The target is a GTP pyrophosphokinase from Pseudomonadota, possibly a single domain of it: MNLQRAIEIALEAHKGALDKGGNPYILHPLRLMLQMDSEEEMIVAILHDVVEDSEKWSFDKLHKEGFSKKIINSLRSVTKENENEDYEKFIDRSVKDKIGRKVKIADISDNLDISRLKEVTDKDILRINKYKKALEKLKL

The starting design is a 76-residue minibinder: QPSLSDALSEFILSFIRKFFKEYQENPSGLNSDSMEKLARDILKEHGEESKFPRPIVRALLAIAQKLVKFLKRFAQ

Structure prediction before any mutation:
């Protein structure tokens, strides 16, 4: 099944990584996967940061692994094209993809859980406000 | 020495591989009790049961429970 392979890829790509609260990063995509209702949604959720965070993986390599063009397109909708892409434009792309929209709502909602932070900084407050605005757009 | 994050990744990978192997070989044998036993057996292989924080272990079991429900619906 493609879901098993997707989970293995995510575990490899995020091995040893930590989130902002110092927790194993892999717990983030796993929490997103648990909120999904289909295999395709789960695959997009578990893989959503793999291409951005891992030099080993690209959309072409994921396609060669057997993931469908639909899954790859949904992954593109939730992956920044580059570090300089305008955030509002990026969210507009996520809104247009049915699976990408659902995954991005879950992603932003998980990132808004400040209970996992040791200290809330001014940068965290700015990020929270940006995320709240994005979430409003995604839920329209 | 692997960090806690590395050790957790290895535990999850082992659990996922054994879970899918059991699903492929004997899906009717998968239930909450057998999955909890699977997780405990892997924890023993890593040395000590208390090596991982209890909330992380609970999260892993919740993941396994959802996967079983999903896969059983998929098989029907």
């Amino acid at each position: 099944m493609n879901l098993q392979r997707a989970i293995e890829i995510a575990l490899e790509a995020h091995k040893g990584a930590l989130d902002k609260g110092g927790n194993p990063y892999i717990l983030h995509p796993l929490r997103l996967m648990l909120q999904m209702d289909s295999e395709e949604e789960m695959i997009v959720a578990i893989l959503h940061d793999v291409v951005e965070d891992s030099e080993k993986w690209s959309f072409d390599k994921l396609h060669k692994e057997g993931f469908s063009k639909k899954i790859i397109n949904s992954l593109r909708s939730v992956t920044k094209e580059n570090e300089n892409e305008d955030y509002e434009k990026f969210i507009d792309r996520s809104v247009k993809d049915k699976i990408g929209r659902k995954v991005k709502i879950a992603d932003i909602s998980d990132n808004l859980d400040i209970s996992r932070l040791k200290e809330v900084t001014d940068k965290d407050i700015l990020r929270i406000n940006k995320y709240k605005k994005a979430l409003e757009k995604l839920k329209l | 020495q692997p960090s806690l994050s590395d050790a957790l990744s290895e535990f999850i990978l082992s659990f996922i591989r054994k879970f899918f192997k059991e699903y492929q070989e004997n899906p009717s044998g998968l239930n909450s009790d057998s999955m909890e036993k699977l997780a405990r057996d892997i924890l023993k292989e890593h040395g000590e049961e208390s090596k991982f924080p209890r909330p992380i272990v609970r999260a892993l079991l919740a993941i396994a429970q959802k996967l079983v429900k999903f896969l059983k619906r998929f098989a029907q």

Binder helix 1 lies along the target from Gln4 to Pro24, meeting both hydrophobic side chains and the charged target residues Glu8 and Lys15. Helix 3 covers target Leu30, Met33, Leu34 and Met42 and reaches target Glu39. Below, residues belong to the binder unless assigned to the target. All structures and outcomes reflect a computed view of the interface, not laboratory measurements.

The first variant combines Glu10Val and Arg17Glu. Glu10 forms a salt bridge with target Lys15, and Arg17 forms one with target Glu8. Predicted affinity declines relative to the starting design. Val10 makes no lasting contact, while Glu17 puts a negative charge beside target Glu8, so repulsion is a likely cost.

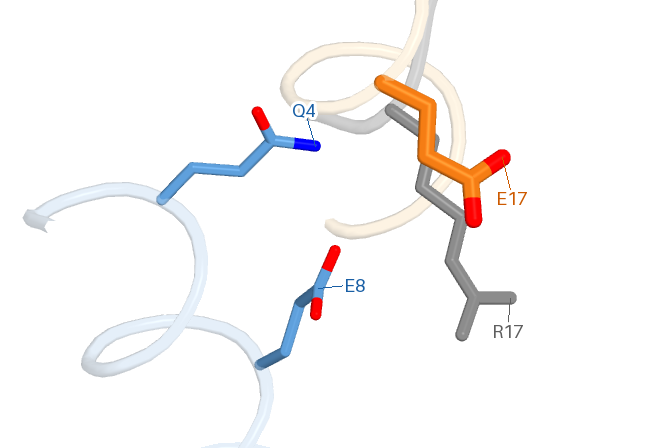
Arg17Glu is shown with target Gln4 and Glu8, with the old side chain gray, the new one orange and target residues blue. Throughout, dashed lines are the polar contacts of just the one model drawn; the description keeps to bonds found in a majority of the models.

Ala59Phe and Phe70Val both alter helix 3, where Ala59 has no steady contact and Phe70 rests against target Met42. Modelled binding improves, and both changes are carried forward. Phe59 reaches target Leu27, Leu30, Arg31 and Leu34, Val70 fits against target Asp37, Ser38 and Met42, and Lys66 gains a salt bridge to target Asp37. Covering the leucine patch with a ring plausibly helps, though either change could be responsible.

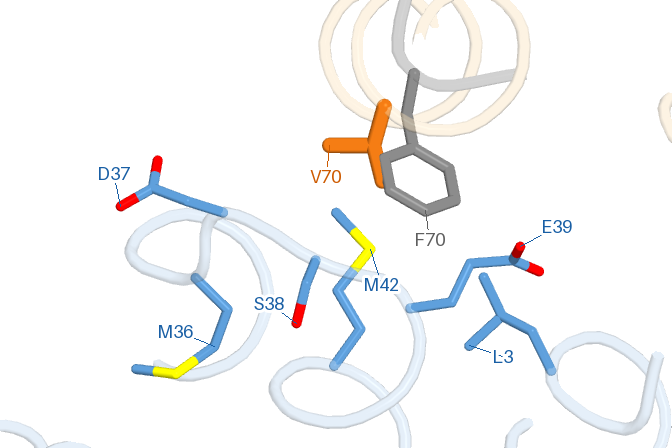
Phe70Val is shown with target Leu3, Met36, Asp37, Ser38, Glu39 and Met42.

Gln24Leu changes a residue with no steady contact, while Val70Lys replaces the valine beside target Asp37, Ser38 and Met42. Together they are predicted to weaken binding. Leu24 stays off the target. Lys70 keeps target Met42 and hydrogen-bonds to the backbone of target Met36, but Lys66 loses its own bond there and its salt bridge. The two lysines may compete for one loop.

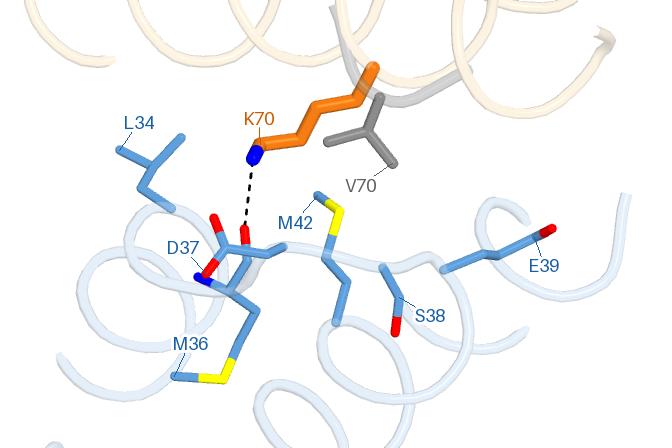
Val70Lys is shown with target Leu34, Met36 through Glu39, and Met42.

Asp6Gln and Phe20Met alter helix 1, where Asp6 leans on target Lys15 and Phe20 on target Leu3 and Gln4. Computed affinity falls far below that of the best design so far. Gln6 only grazes target Lys15, and Met20 keeps target Gln4 alone. Losing the broad ring, the negative charge near the lysine, or both could explain the drop.

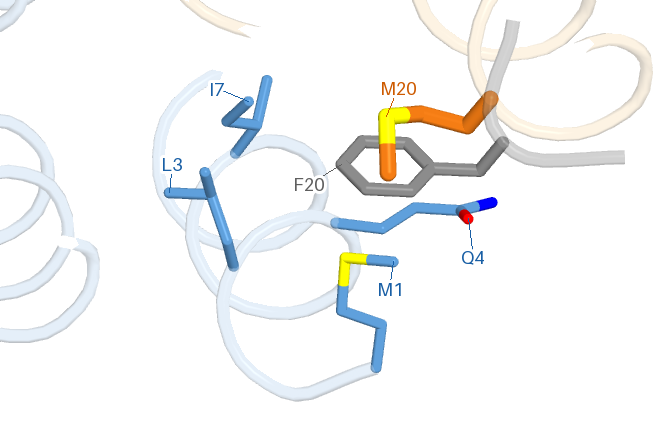
Phe20Met is shown with target Met1, Leu3, Gln4 and Ile7.

Arg17Asp replaces the partner of target Glu8, and Phe59Tyr adds a hydroxyl to the ring on the target's leucine patch. Predicted binding is impaired. Asp17 merely brushes target Gln4, and Tyr59 retains only target Arg31. A hydroxyl is probably costly to bury among leucines, and an acid at position 17 may again be unwelcome.

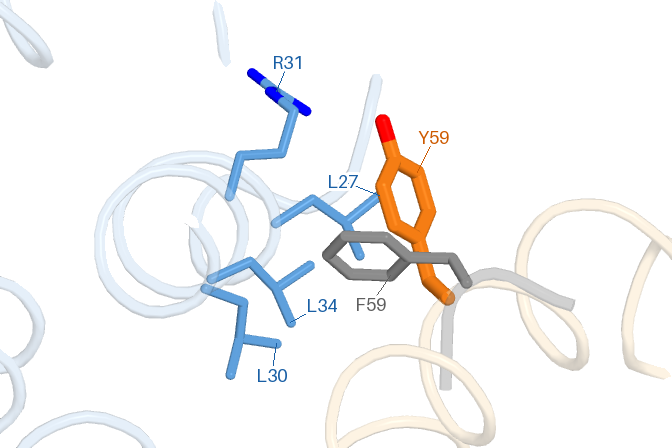
Phe59Tyr is shown with target Leu27, Leu30, Arg31 and Leu34.

Leu13Trp enlarges a residue lying against target Glu8 and Leu11, while Phe59Ser takes the ring off the leucine patch. The expected effect is weaker binding. The binder shifts, with Trp13 meeting target Leu11 and Glu12, Ser59 finding no steady partner, and Ile16 leaving target Ile7. Extra bulk may displace helix 1 just as helix 3 loses an anchor.

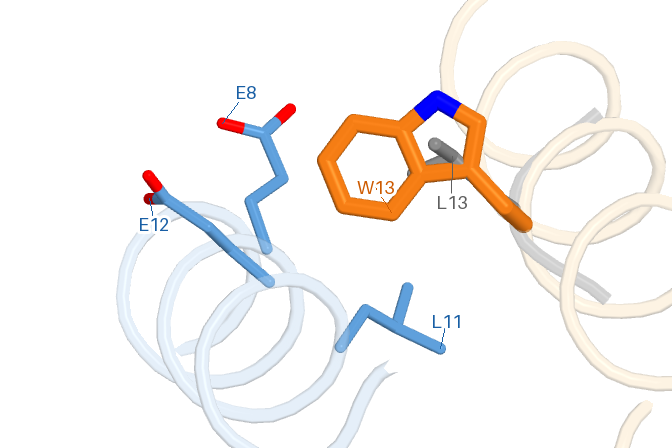
Leu13Trp is shown with target Glu8, Leu11 and Glu12, with the old binder laid onto the new pose.

Glu10Lys and Arg17Val replace the residues that bridge to target Lys15 and Glu8. Predicted affinity is on par with the best design so far, which stays in place. Lys10 has no steady contact, and Val17 skims target Gln4 and Glu8. Both bridges therefore seem dispensable, which supports repulsion from Glu17 as the trouble in the first variant.

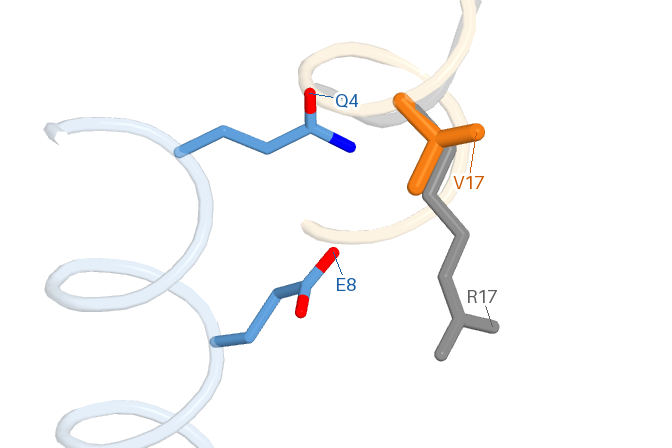
Arg17Val is shown with target Gln4 and Glu8.

Lys66Leu is paired with Phe74Trp. Lys66 lies against target Leu34 and Met42, hydrogen-bonds to the backbone of target Leu34 and Met36, and bridges to target Asp37. Phe74 only grazes target Asp37 and Ser38. Modelled binding is severely impaired. In a shifted pose, Leu66 keeps only target Leu34, Trp74 meets target Leu3, Glu39 and Met42, and Phe59 loses most of its patch. Leucine cannot supply the amine's polar bonds, and the tryptophan may add to the displacement.

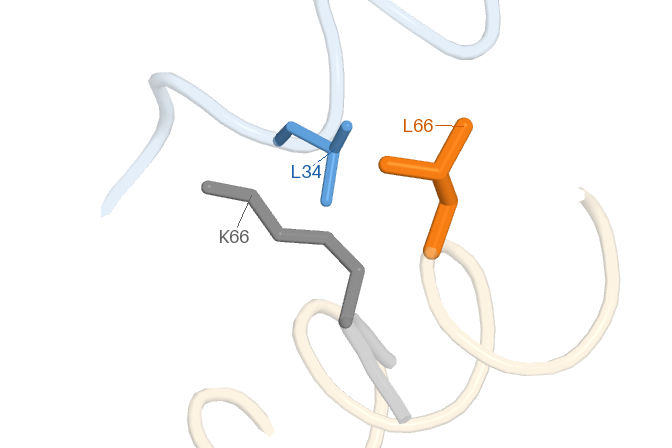
Lys66Leu is shown with target Leu34, with the old binder laid onto the new pose.

Phe20Leu, Lys66Met and Leu67Asn replace the ring on target Leu3 and Gln4, the lysine at the target's Met36–Asp37 loop, and a leucine on target Met42. They are predicted to weaken binding greatly. The binder cannot be placed reliably, so no new contacts explain the result. Chemically, the variant gives up a ring and an amine and makes a hydrophobic position polar.

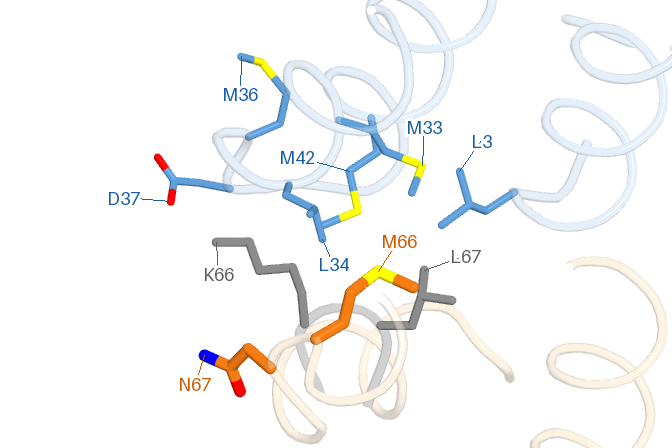
Lys66Met and Leu67Asn are shown with target Leu3, Met33, Leu34, Met36, Asp37 and Met42.

Asp6Glu and Ala62Lys lengthen side chains that touch target Lys15 and Leu34, respectively. Computed affinity improves over the best design so far, and both changes are kept. Glu6 stays on target Lys15, where Ser9 and Glu10 now also pack, and Leu67 reaches target Leu3. Lys62 only brushes target Leu34. The longer acid may help seat helix 1, but its effect is not isolated.

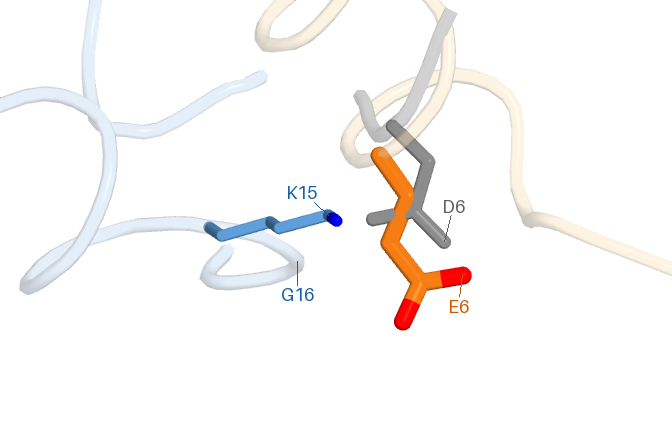
Asp6Glu is shown with target Lys15 and Gly16.

Arg17Lys changes the partner of target Glu8, and Phe74Leu replaces a ring now resting on target Ser38. Predicted binding is essentially unchanged, and neither change is adopted. Lys17 grazes target Gln4 and Glu8 without a salt bridge, while Leu74 meets target Glu39. Neither the arginine nor the ring appears essential.

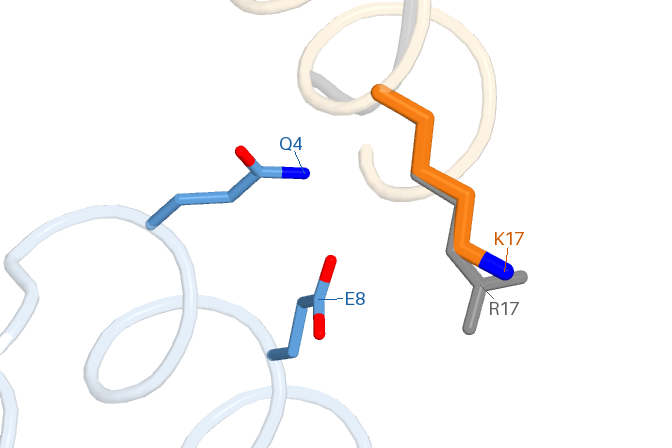
Arg17Lys is shown with target Gln4 and Glu8.

Ser5Ala comes with Leu60Val. Ser5 sits against target Gly16 and Pro24 and hydrogen-bonds to the backbone of target Ala17, while Leu60 has no steady contact. The pair strengthens modelled binding and is carried forward. Ala5 keeps the packing without the hydrogen bond, and Val60 stays off the target. The contacts do not explain the gain, although alanine's preference for helices could contribute.

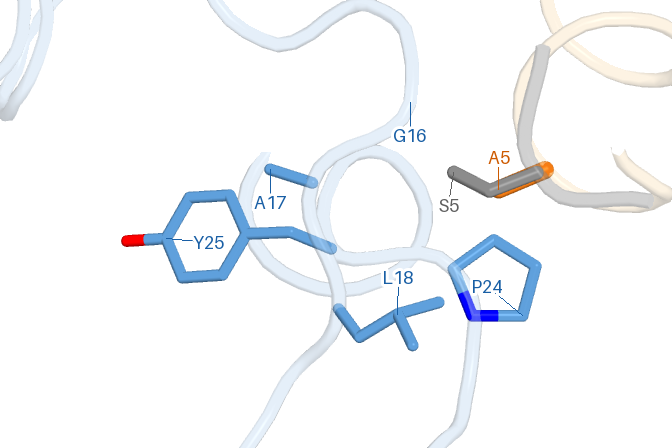
Ser5Ala is shown with target Gly16, Ala17, Leu18, Pro24 and Tyr25.

Leu13Lys and Lys66Val replace the leucine on target Glu8 and Leu11 and the lysine at the target's Met36–Asp37 loop. Predicted affinity drops steeply. Lys13 trades its packing for a salt bridge to target Glu12, and Val66 touches only target Leu34. The new bridge apparently cannot repay the lost packing and polar bonds.

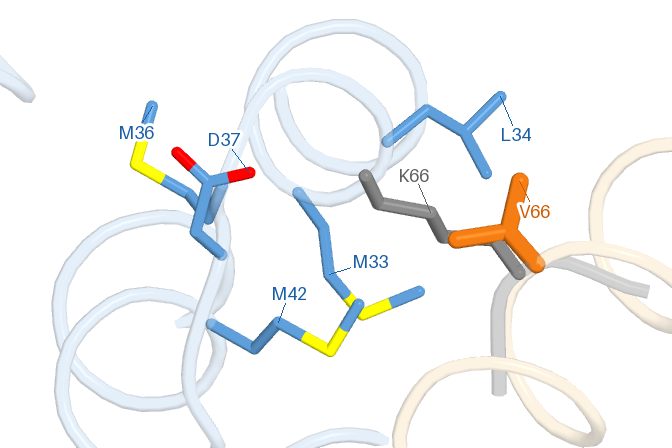
Lys66Val is shown with target Met33, Leu34, Met36, Asp37 and Met42.

Arg17Ser and Phe20His alter the partner of target Glu8 and the ring on target Leu3 and Gln4. Computed binding is much poorer. Ser17 hardly reaches target Gln4, and His20 only skims target Met1 and Gln4. Since other variants tolerate losing the Arg17 bridge, the smaller, more polar ring at position 20 is the likelier cause.

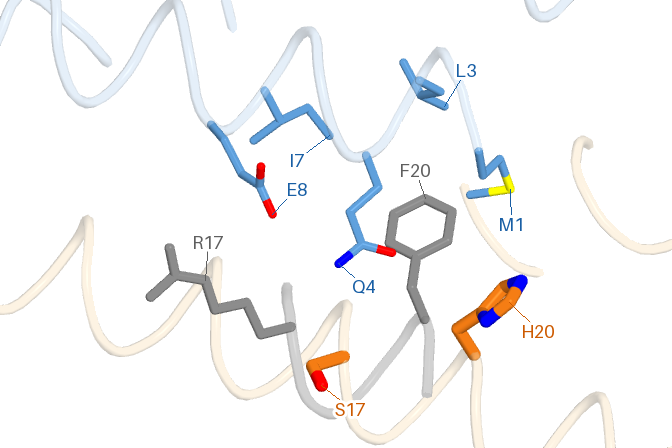
Phe20His and Arg17Ser are shown with target Met1, Leu3, Gln4, Ile7 and Glu8.

Arg54Lys, Arg58Asp and Phe74Ala all fall in helix 3. Neither arginine has a steady target contact, and Phe74 rests on target Ser38. The changes are predicted to strengthen binding, and all are kept. Lys54 and Asp58 remain off the target, Ala74 grazes target Glu39, and Val70 now packs against that glutamate. Less bulk may let the helix settle, though the altered surface charge could also matter.

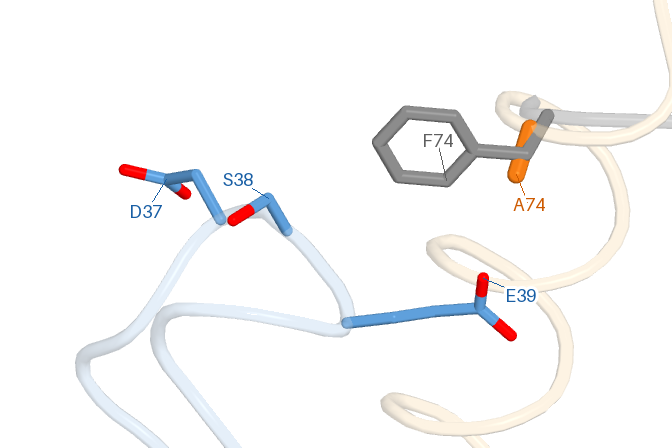
Phe74Ala is shown with target Asp37, Ser38 and Glu39.

Glu10Asp shortens the acid that packs and pairs with target Lys15, while Gln24Gly changes a residue with no steady contact. Expected affinity falls far below that of the best design so far. Asp10 keeps the salt bridge but not the packing, and Gly24 stays off the target. Lys66 loses its bridge to target Asp37, and Leu67 leaves target Ile7 and Met42. Glycine may loosen helix 1 and disturb the fold, a more plausible cause given that the Glu10Lys variant is tolerated.

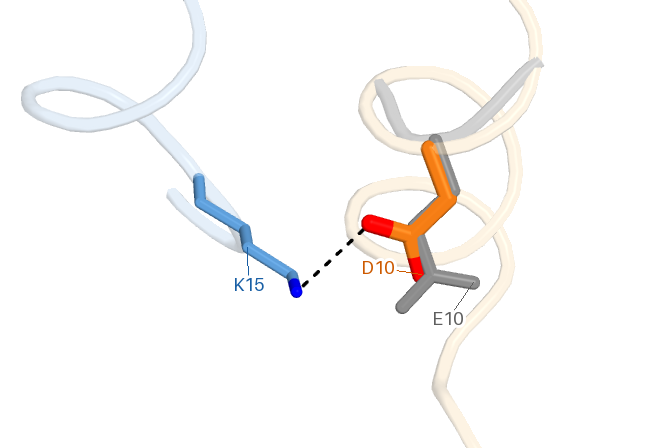
Glu10Asp is shown with target Lys15.

The best design overall carries Ser5Ala, Asp6Glu, Arg54Lys, Arg58Asp, Ala59Phe, Leu60Val, Ala62Lys, Phe70Val and Phe74Ala. It is predicted to bind far better than the start, with a confidently modelled interface.

Its sequence is: QPSLAEALSEFILSFIRKFFKEYQENPSGLNSDSMEKLARDILKEHGEESKFPKPIVDFVLKIAQKLVKVLKRAAQ

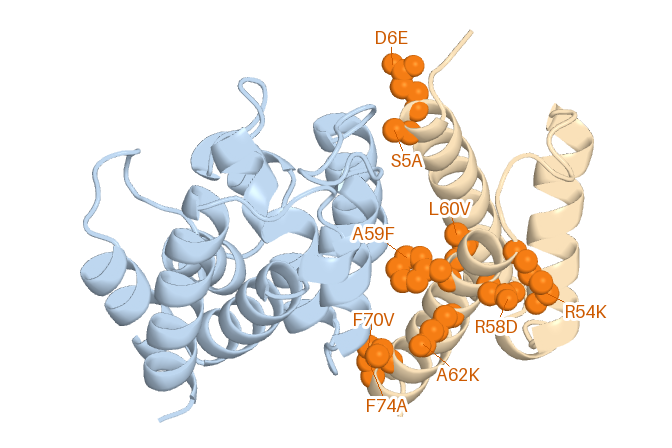
The whole complex is shown with the target pale blue, the binder pale orange and the side chains that differ from the start as orange spheres.

On helix 3, the predictions favor a hydrophobic face with one well-placed amine. Phe59 covers the target's leucine patch, Ile63 meets target Leu30, Met33 and Leu34, and Leu67 meets target Leu3, Ile7 and Met42. Lys66 ties into the target backbone and target Asp37, while compact side chains suit positions 70 and 74. On helix 1, they favor a small residue at position 5, glutamate at 6 near target Lys15, aliphatic side chains at 12, 13 and 16 over target Leu11 and Ile7, and phenylalanine at 20. The salt bridges from positions 10 and 17 appear optional.

The predictions argue most consistently against replacing Phe20 or Lys66. They also disfavor variants with an acid at 17, tryptophan or lysine at 13, a hydroxyl at 59, lysine at 70 or glycine at 24. Because every variant combines changes, these preferences for single positions remain inferences.